Biochemist: The target is [ribosomal protein bS18]-alanine N-acetyltransferase from Betaproteobacteria.

Target sequence: MRRPLPDQKERLAGLRPMSLLDLARVAAIERSIYDFPWTEGNFRDSLNAGHEGWLLESMESPGKLKAYALLMWIVDEVHLLNVSVRADEQGQGIGRRLMQWLLAHCYAQGAQSMLLEVRPSNHVALRLYAAFGFEHIGTRRAYYPARGGVREDAWVLRCRLETVLA

Starting minibinder: MSRIDKEEVKRLVQEVLRSGEPQEAILPYEVLTGRSIKARVSAEPESDETARVHVEILSSEDSSSGKGSRYEVIVNRDARVLEIVRIDRV

The predicted pose of the binder on its target:
Amino acid sequence: MRRPLPDQKERLAGLRPMSLLDLARVAAIERSIYDFPWTEGNFRDSLNAGHEGWLLESMESPGKLKAYALLMWIVDEVHLLNVSVRADEQGQGIGRRLMQWLLAHCYAQGAQSMLLEVRPSNHVALRLYAAFGFEHIGTRRAYYPARGGVREDAWVLRCRLETVLA
Amino acid sequence: MSRIDKEEVKRLVQEVLRSGEPQEAILPYEVLTGRSIKARVSAEPESDETARVHVEILSSEDSSSGKGSRYEVIVNRDARVLEIVRIDRV
């Protein structure tokens, strides 16, 4: 049995599906917060491949995007491909609230687990993911580009949704 | 929903496990923005209780240049993913 979706009062204000028309703004934010950003073409390819994109818009400043996420469904497992908060909105709990919504949304839609890759050096993200019950299950060696020609491993983390949300 | 209906995958897998023969179907792939997309899903026996499933998400807009996302998984008879063998995102 599928769990009902949260009612409208429990949703994040300003949350909506990402579309191709949003990508210039998404890519601009991406470039402003990452050393190795996805390109607009990468986002376009992702949406054209059927990945699930979400945006969080500002209710106070029309047209301003606060955050975004991309998900890839693999039967009953979901990979969180990207979750990002624009630099001037960080430190406000937005990332935590978006993650909580994404986990609940995926569980309600029948996902059994969520997987992601993360740089071991990203201590802020690791603490956030640990708080949601993500556990390290594997390592992809030399997965991420890094400055100076040195590559960084990716840790593969998994959250078992029924354990955390049930 | 941006995915393939798990019940359709389960039905395909159970037929593979019952018959011992590979199965293939073109299934709807739901996209939140309303675009019409399909996926080619093929399954073959992996063991007596598991199947290997290959999914290719098909773009209707550019078949000559486009490879959609592809993935390959090992699933049990309820289409629960046991192992992700390969992901080619684009």

Structural biologist: Every structure and binding effect we discuss is computed, not measured.

Biochemist: The first trial combines S2L, R3M and R89K. Binder Ser2 touches target Glu52, Arg3 meets Trp73 and Gln109, and Arg89 lies against Met72 and Leu81. Predicted gain, loss, or wash?

Structural biologist: Loss. The variant has no reliable placement on the target, and these loop substitutions cannot be judged separately.

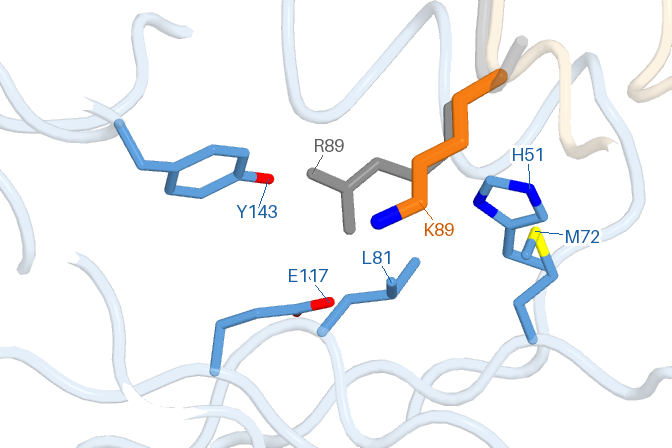
R89K near target His51, Met72, Leu81 and Glu117, with the old side chain gray, the new one orange and target residues blue. Here and below, any dashes link polar atoms that lie close in one sampled model; the discussion ignores those that don't recur across predictions.

Biochemist: Binder Gly68, in strand 4, has no lasting target contact. Sort G68L by prediction: stronger, weaker, or no change?

Structural biologist: Essentially no change. Leucine makes no lasting contact either, so its extra bulk probably goes unused.

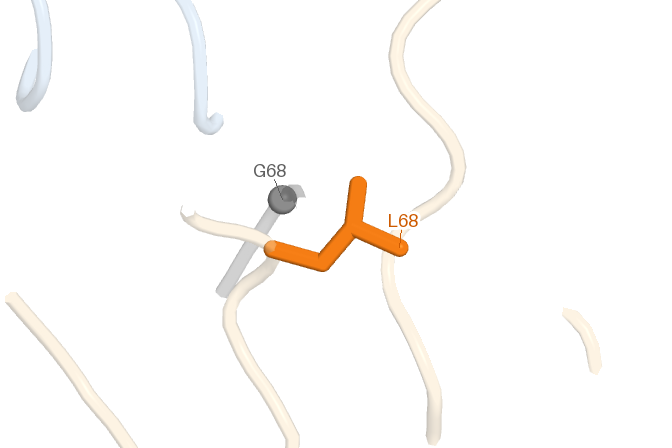
G68L, with no target residue close enough to draw.

Biochemist: In helix 1, binder Lys6 touches target Val75 and forms a salt bridge with Asp76. Is K6P predicted to bind worse than the parent?

Structural biologist: No, about the same. Proline gives up those contacts, but binder Arg80 now pairs with Asp76 and Ser2 gains a backbone hydrogen bond to target Glu52, which may compensate. We keep the parent.

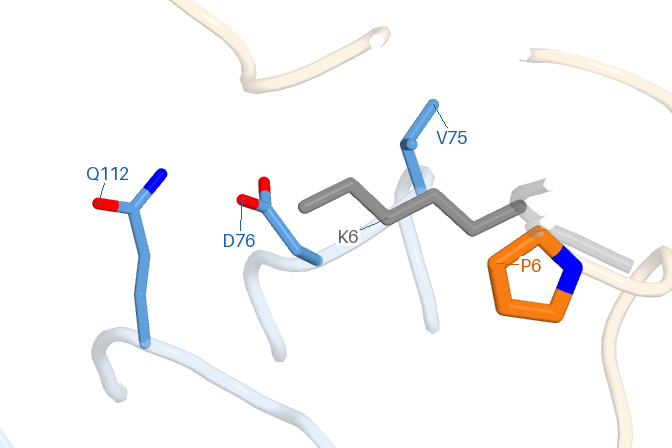
K6P near target Val75, Asp76 and Gln112.

Biochemist: Binder Tyr71, in strand 4, rests against target Ile74. Assume Y71M is introduced. Is binding predicted to drop?

Structural biologist: Yes. Methionine still reaches Ile74, but a flexible chain may cover it less well than a rigid ring.

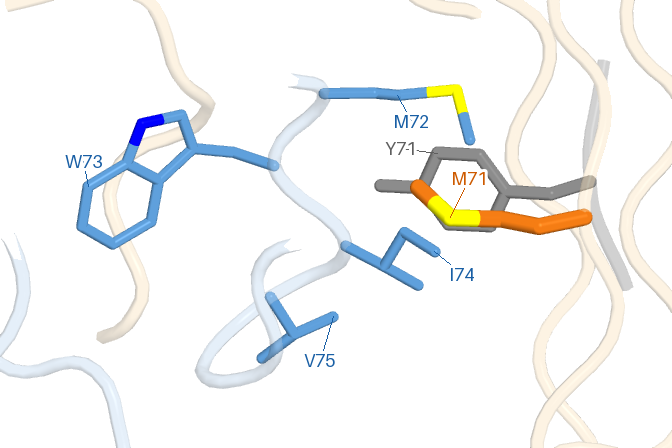
Y71M beside target Met72, Trp73, Ile74 and Val75.

Biochemist: Binder Val81, in a loop, nestles against target Val75 and Glu77, with a backbone hydrogen bond to Asp76. Quick check on V81H: predicted gain, loss, or wash?

Structural biologist: A large loss, with no trustworthy pose. A bigger, polar ring may not fit where the backbone comes so close to the target.

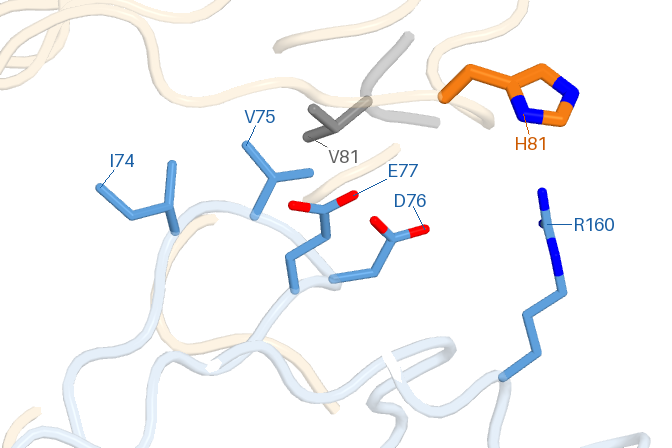
V81H near target Val75, Asp76 and Glu77.

Biochemist: Binder Val31, in strand 1, only grazes target Gly50. Which predicted bin for V31L: stronger, weaker, or no change?

Structural biologist: Stronger. Leucine settles against Gly50, and binder Ser69 gains a hydrogen bond to the backbone of target Ala49. The longer side chain probably fills space beside the glycine. This becomes the parent.

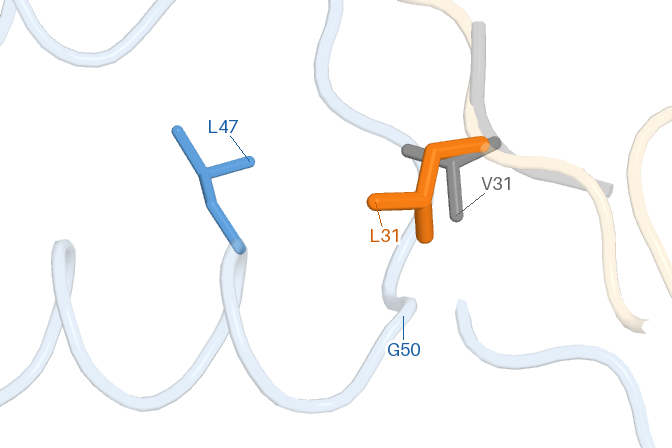
V31L near target Leu47 and Gly50.

Biochemist: In this parent, the binder's loop residue Arg3 leans on target Trp73. Is R3F a worse binder in the prediction?

Structural biologist: Yes, worse. Phenylalanine still meets Trp73, and binder Arg89 gains a hydrogen bond to target His79, so the contacts don't explain the decline.

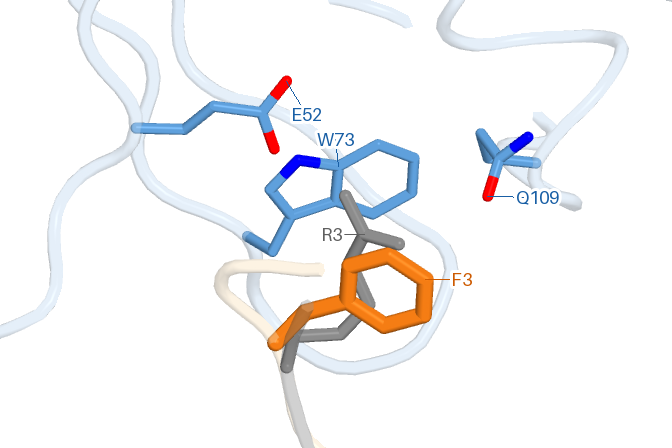
R3F near target Glu52, Trp73 and Gln109.

Biochemist: Binder Tyr29, in strand 1, covers target Gly50 and hydrogen-bonds to its backbone. With Y29V, is binding expected to fall?

Structural biologist: Yes. Valine loses touch with the target, and the bond from binder Ser69 to target Ala49 goes too. Valine lacks tyrosine's reach and hydroxyl, and both probably help grip this loop.

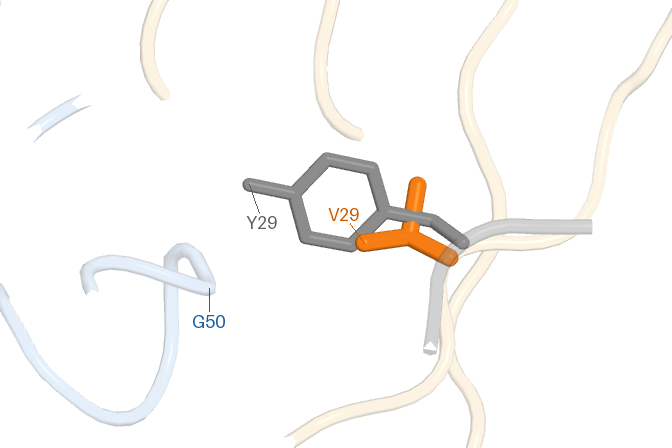
Y29V beside target Gly50.

Biochemist: Now L31I, L32M and R80N together. Binder Leu31 contacts target Gly50, the loop residue Leu32 sits against Pro17, Glu52 and Trp54, and Arg80 hydrogen-bonds to Gln112. Predicted gain, loss, or wash?

Structural biologist: Loss. All keep their partners, but hydrogen bonds from binder Ser69 to target Ala49 and binder Val81 to target Gln112 disappear, while contacts with target Gln109 and His79 appear. The fit may shift subtly, though no single substitution can be blamed.

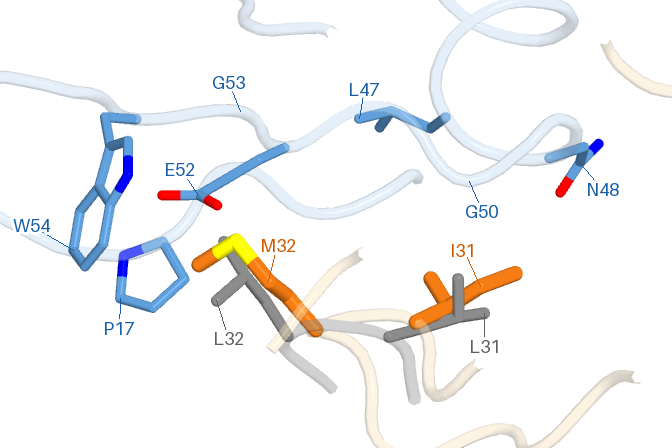
L32M and L31I near target Pro17, Gly50, Glu52 and Trp54.

Biochemist: Take L32K, R80K and R89E. Binder Leu32 and Arg80 start with those same contacts, and Arg89 meets target His51, Met72 and Leu81. Is the prediction stronger, weaker, or unchanged?

Structural biologist: Much weaker, with no dependable binding mode. Putting a charge by Pro17 and Trp54 could be costly, as could reversing the one at binder position 89, but neither is tested alone.

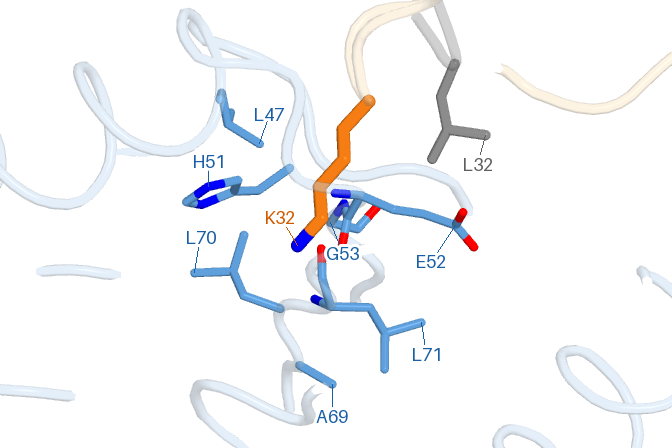
L32K laid onto the earlier design's pose, near target Leu47, His51, Glu52 and Gly53.

Biochemist: What about R3F, Y71F and V81Q? Binder Arg3 touches target Trp73, Tyr71 touches Ile74, and Val81 touches Val75 and Glu77. Is predicted binding worse than the parent's?

Structural biologist: Yes, far worse, and the docking is uncertain. R3F is already unfavorable alone, and glutamine may crowd position 81, as histidine seems to. The part played by Tyr71's lost hydroxyl is unknown.

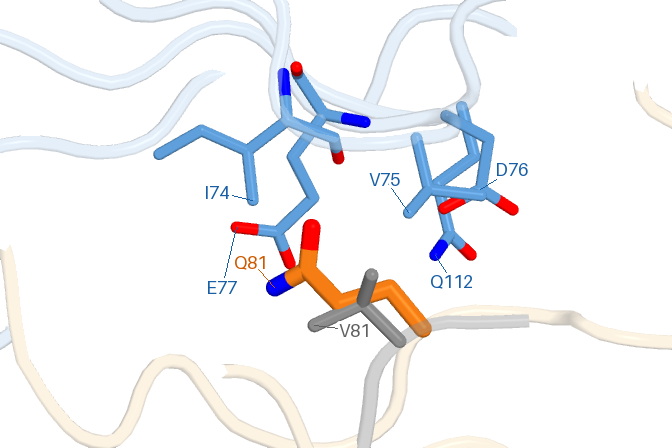
V81Q laid onto the earlier design's pose, near target Val75, Asp76, Glu77 and Gln112.

Biochemist: Binder Leu31 meets target Gly50, Val73 in strand 4 brushes Ile74, and Val81 adjoins Val75 and Glu77. Assume L31A, V73F and V81I. Does predicted binding drop?

Structural biologist: Yes, sharply, and no convincing complex emerges. Alanine may leave a gap while the larger residues crowd the Ile74 region, but their effects are entangled.

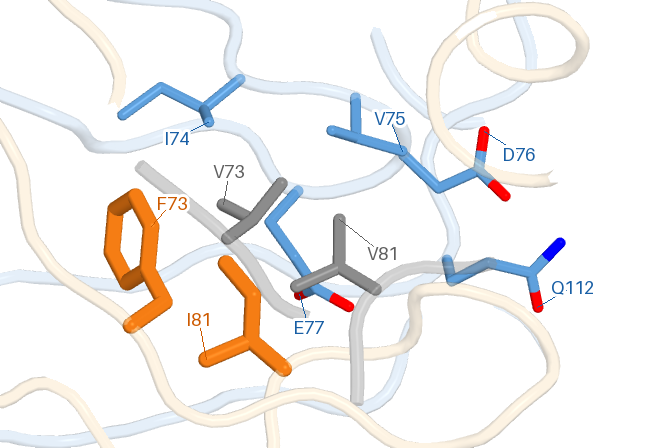
V81I and V73F near target Ile74, Val75 and Glu77.

Biochemist: Next come S2G, L32P and S42E. Binder Ser2 skims target Glu52, Leu32 contacts Pro17, Glu52 and Trp54, and Ser42 in strand 2 has no regular partner. Predicted gain, loss, or wash?

Structural biologist: A large loss. Pro32 retains only Glu52, Gly2 makes glancing contacts, and Glu42 finds no partner. Binder Ser69 also loses its bond to target Ala49, although Arg89 gains one to His79. Uncovering Pro17 and Trp54 is a plausible cause, but it isn't isolated.

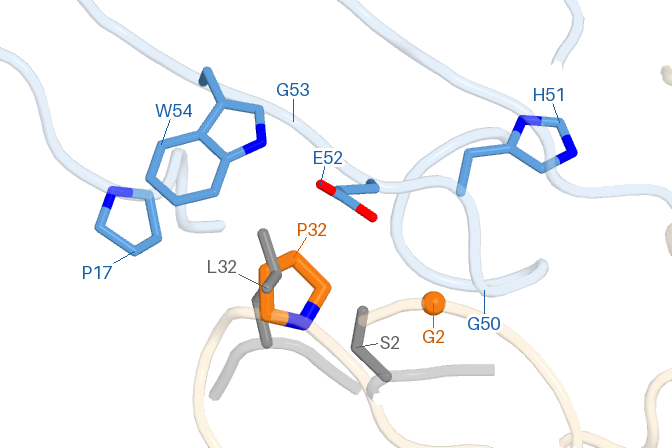
L32P and S2G near target Pro17, Gly50, Glu52 and Trp54.

Biochemist: Binder Arg3 lies on target Trp73, while Tyr71 and, lightly, Val73 touch Ile74. Sort R3W, Y71M and V73R together: predicted stronger, weaker, or no change?

Structural biologist: Much weaker, without a credible pose. Y71M is unfavorable alone, and tryptophan's bulk or a charge beside hydrophobic Ile74 may add to the cost.

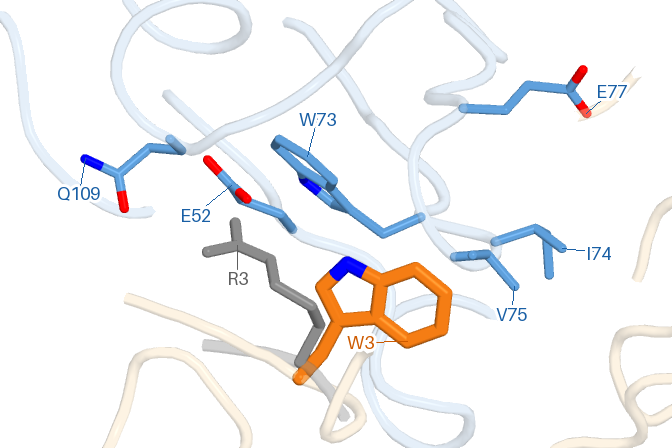
R3W near target Glu52, Trp73 and Gln109.

Biochemist: Consider S2N, R3H and I84V. Binder Ser2 skims target Glu52, Arg3 contacts Trp73, and Ile84 in strand 5 rests on His79. Is the variant predicted to bind worse than the parent?

Structural biologist: No, far better, and it becomes the parent. Asn2 hydrogen-bonds to the backbone of target Gly50 and His51 and lies against His51 and Glu52. His3 keeps Trp73, while Val84 only brushes Ile74 and Glu77. Binder Tyr71 gains a hydrogen bond to the backbone of target Val75, though Lys6 loses Val75 and Val81 loses its bond to Gln112. Asparagine's amide may anchor the binder's N-terminus, but the credit belongs to the combination.

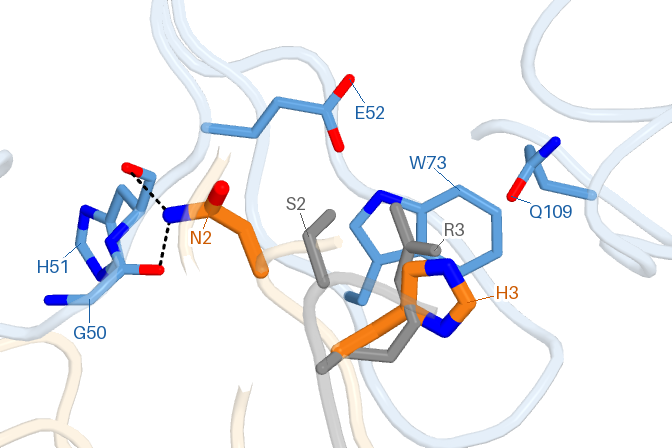
S2N and R3H near target Gly50, His51, Glu52 and Trp73.

Biochemist: Which design is best overall?

Structural biologist: That one, carrying S2N, R3H, V31L and I84V. Its modelled interface is confident, and it is predicted to bind far better than the starting design.

Final sequence: MNHIDKEEVKRLVQEVLRSGEPQEAILPYELLTGRSIKARVSAEPESDETARVHVEILSSEDSSSGKGSRYEVIVNRDARVLEVVRIDRV

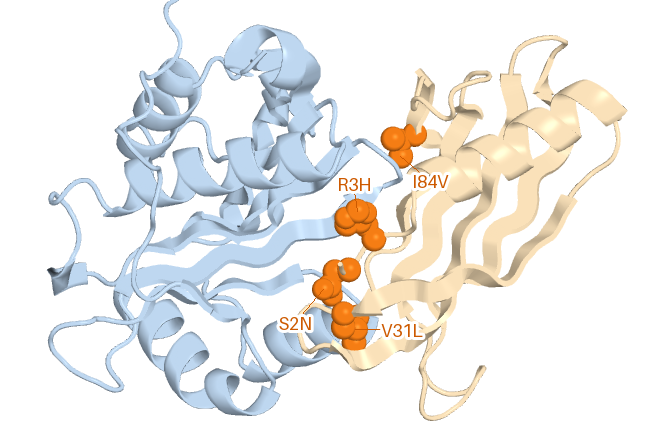
The whole final complex, with the target pale blue, the binder pale orange and side chains that differ from the start as orange spheres.

Biochemist: What does this target want from a binder?

Structural biologist: The predictions favor hydrogen bonds to the target backbone from Ala49 to His51, supplied by binder Asn2, Tyr29 and Ser69. Nearby, they prefer leucine to valine at binder position 31, although its Gly50 contact is not prominent in the final model.

They also favor close packing: binder Leu32 against target Pro17 and Trp54, His3 against Trp73, Tyr71 and Ile87 against Ile74, and compact Val81 against Val75. Binder Arg89 lies along target Met72 and Leu81 and forms a salt bridge with Glu117, while Arg80 hydrogen-bonds to Gln112. Binder Lys6's salt bridge appears dispensable.

The single substitutions argue against valine at binder position 29, methionine at 71, histidine at 81 and phenylalanine at 3. More tentatively, the combinations caution against proline or charge at 32, large residues at 73 and an acid at 89.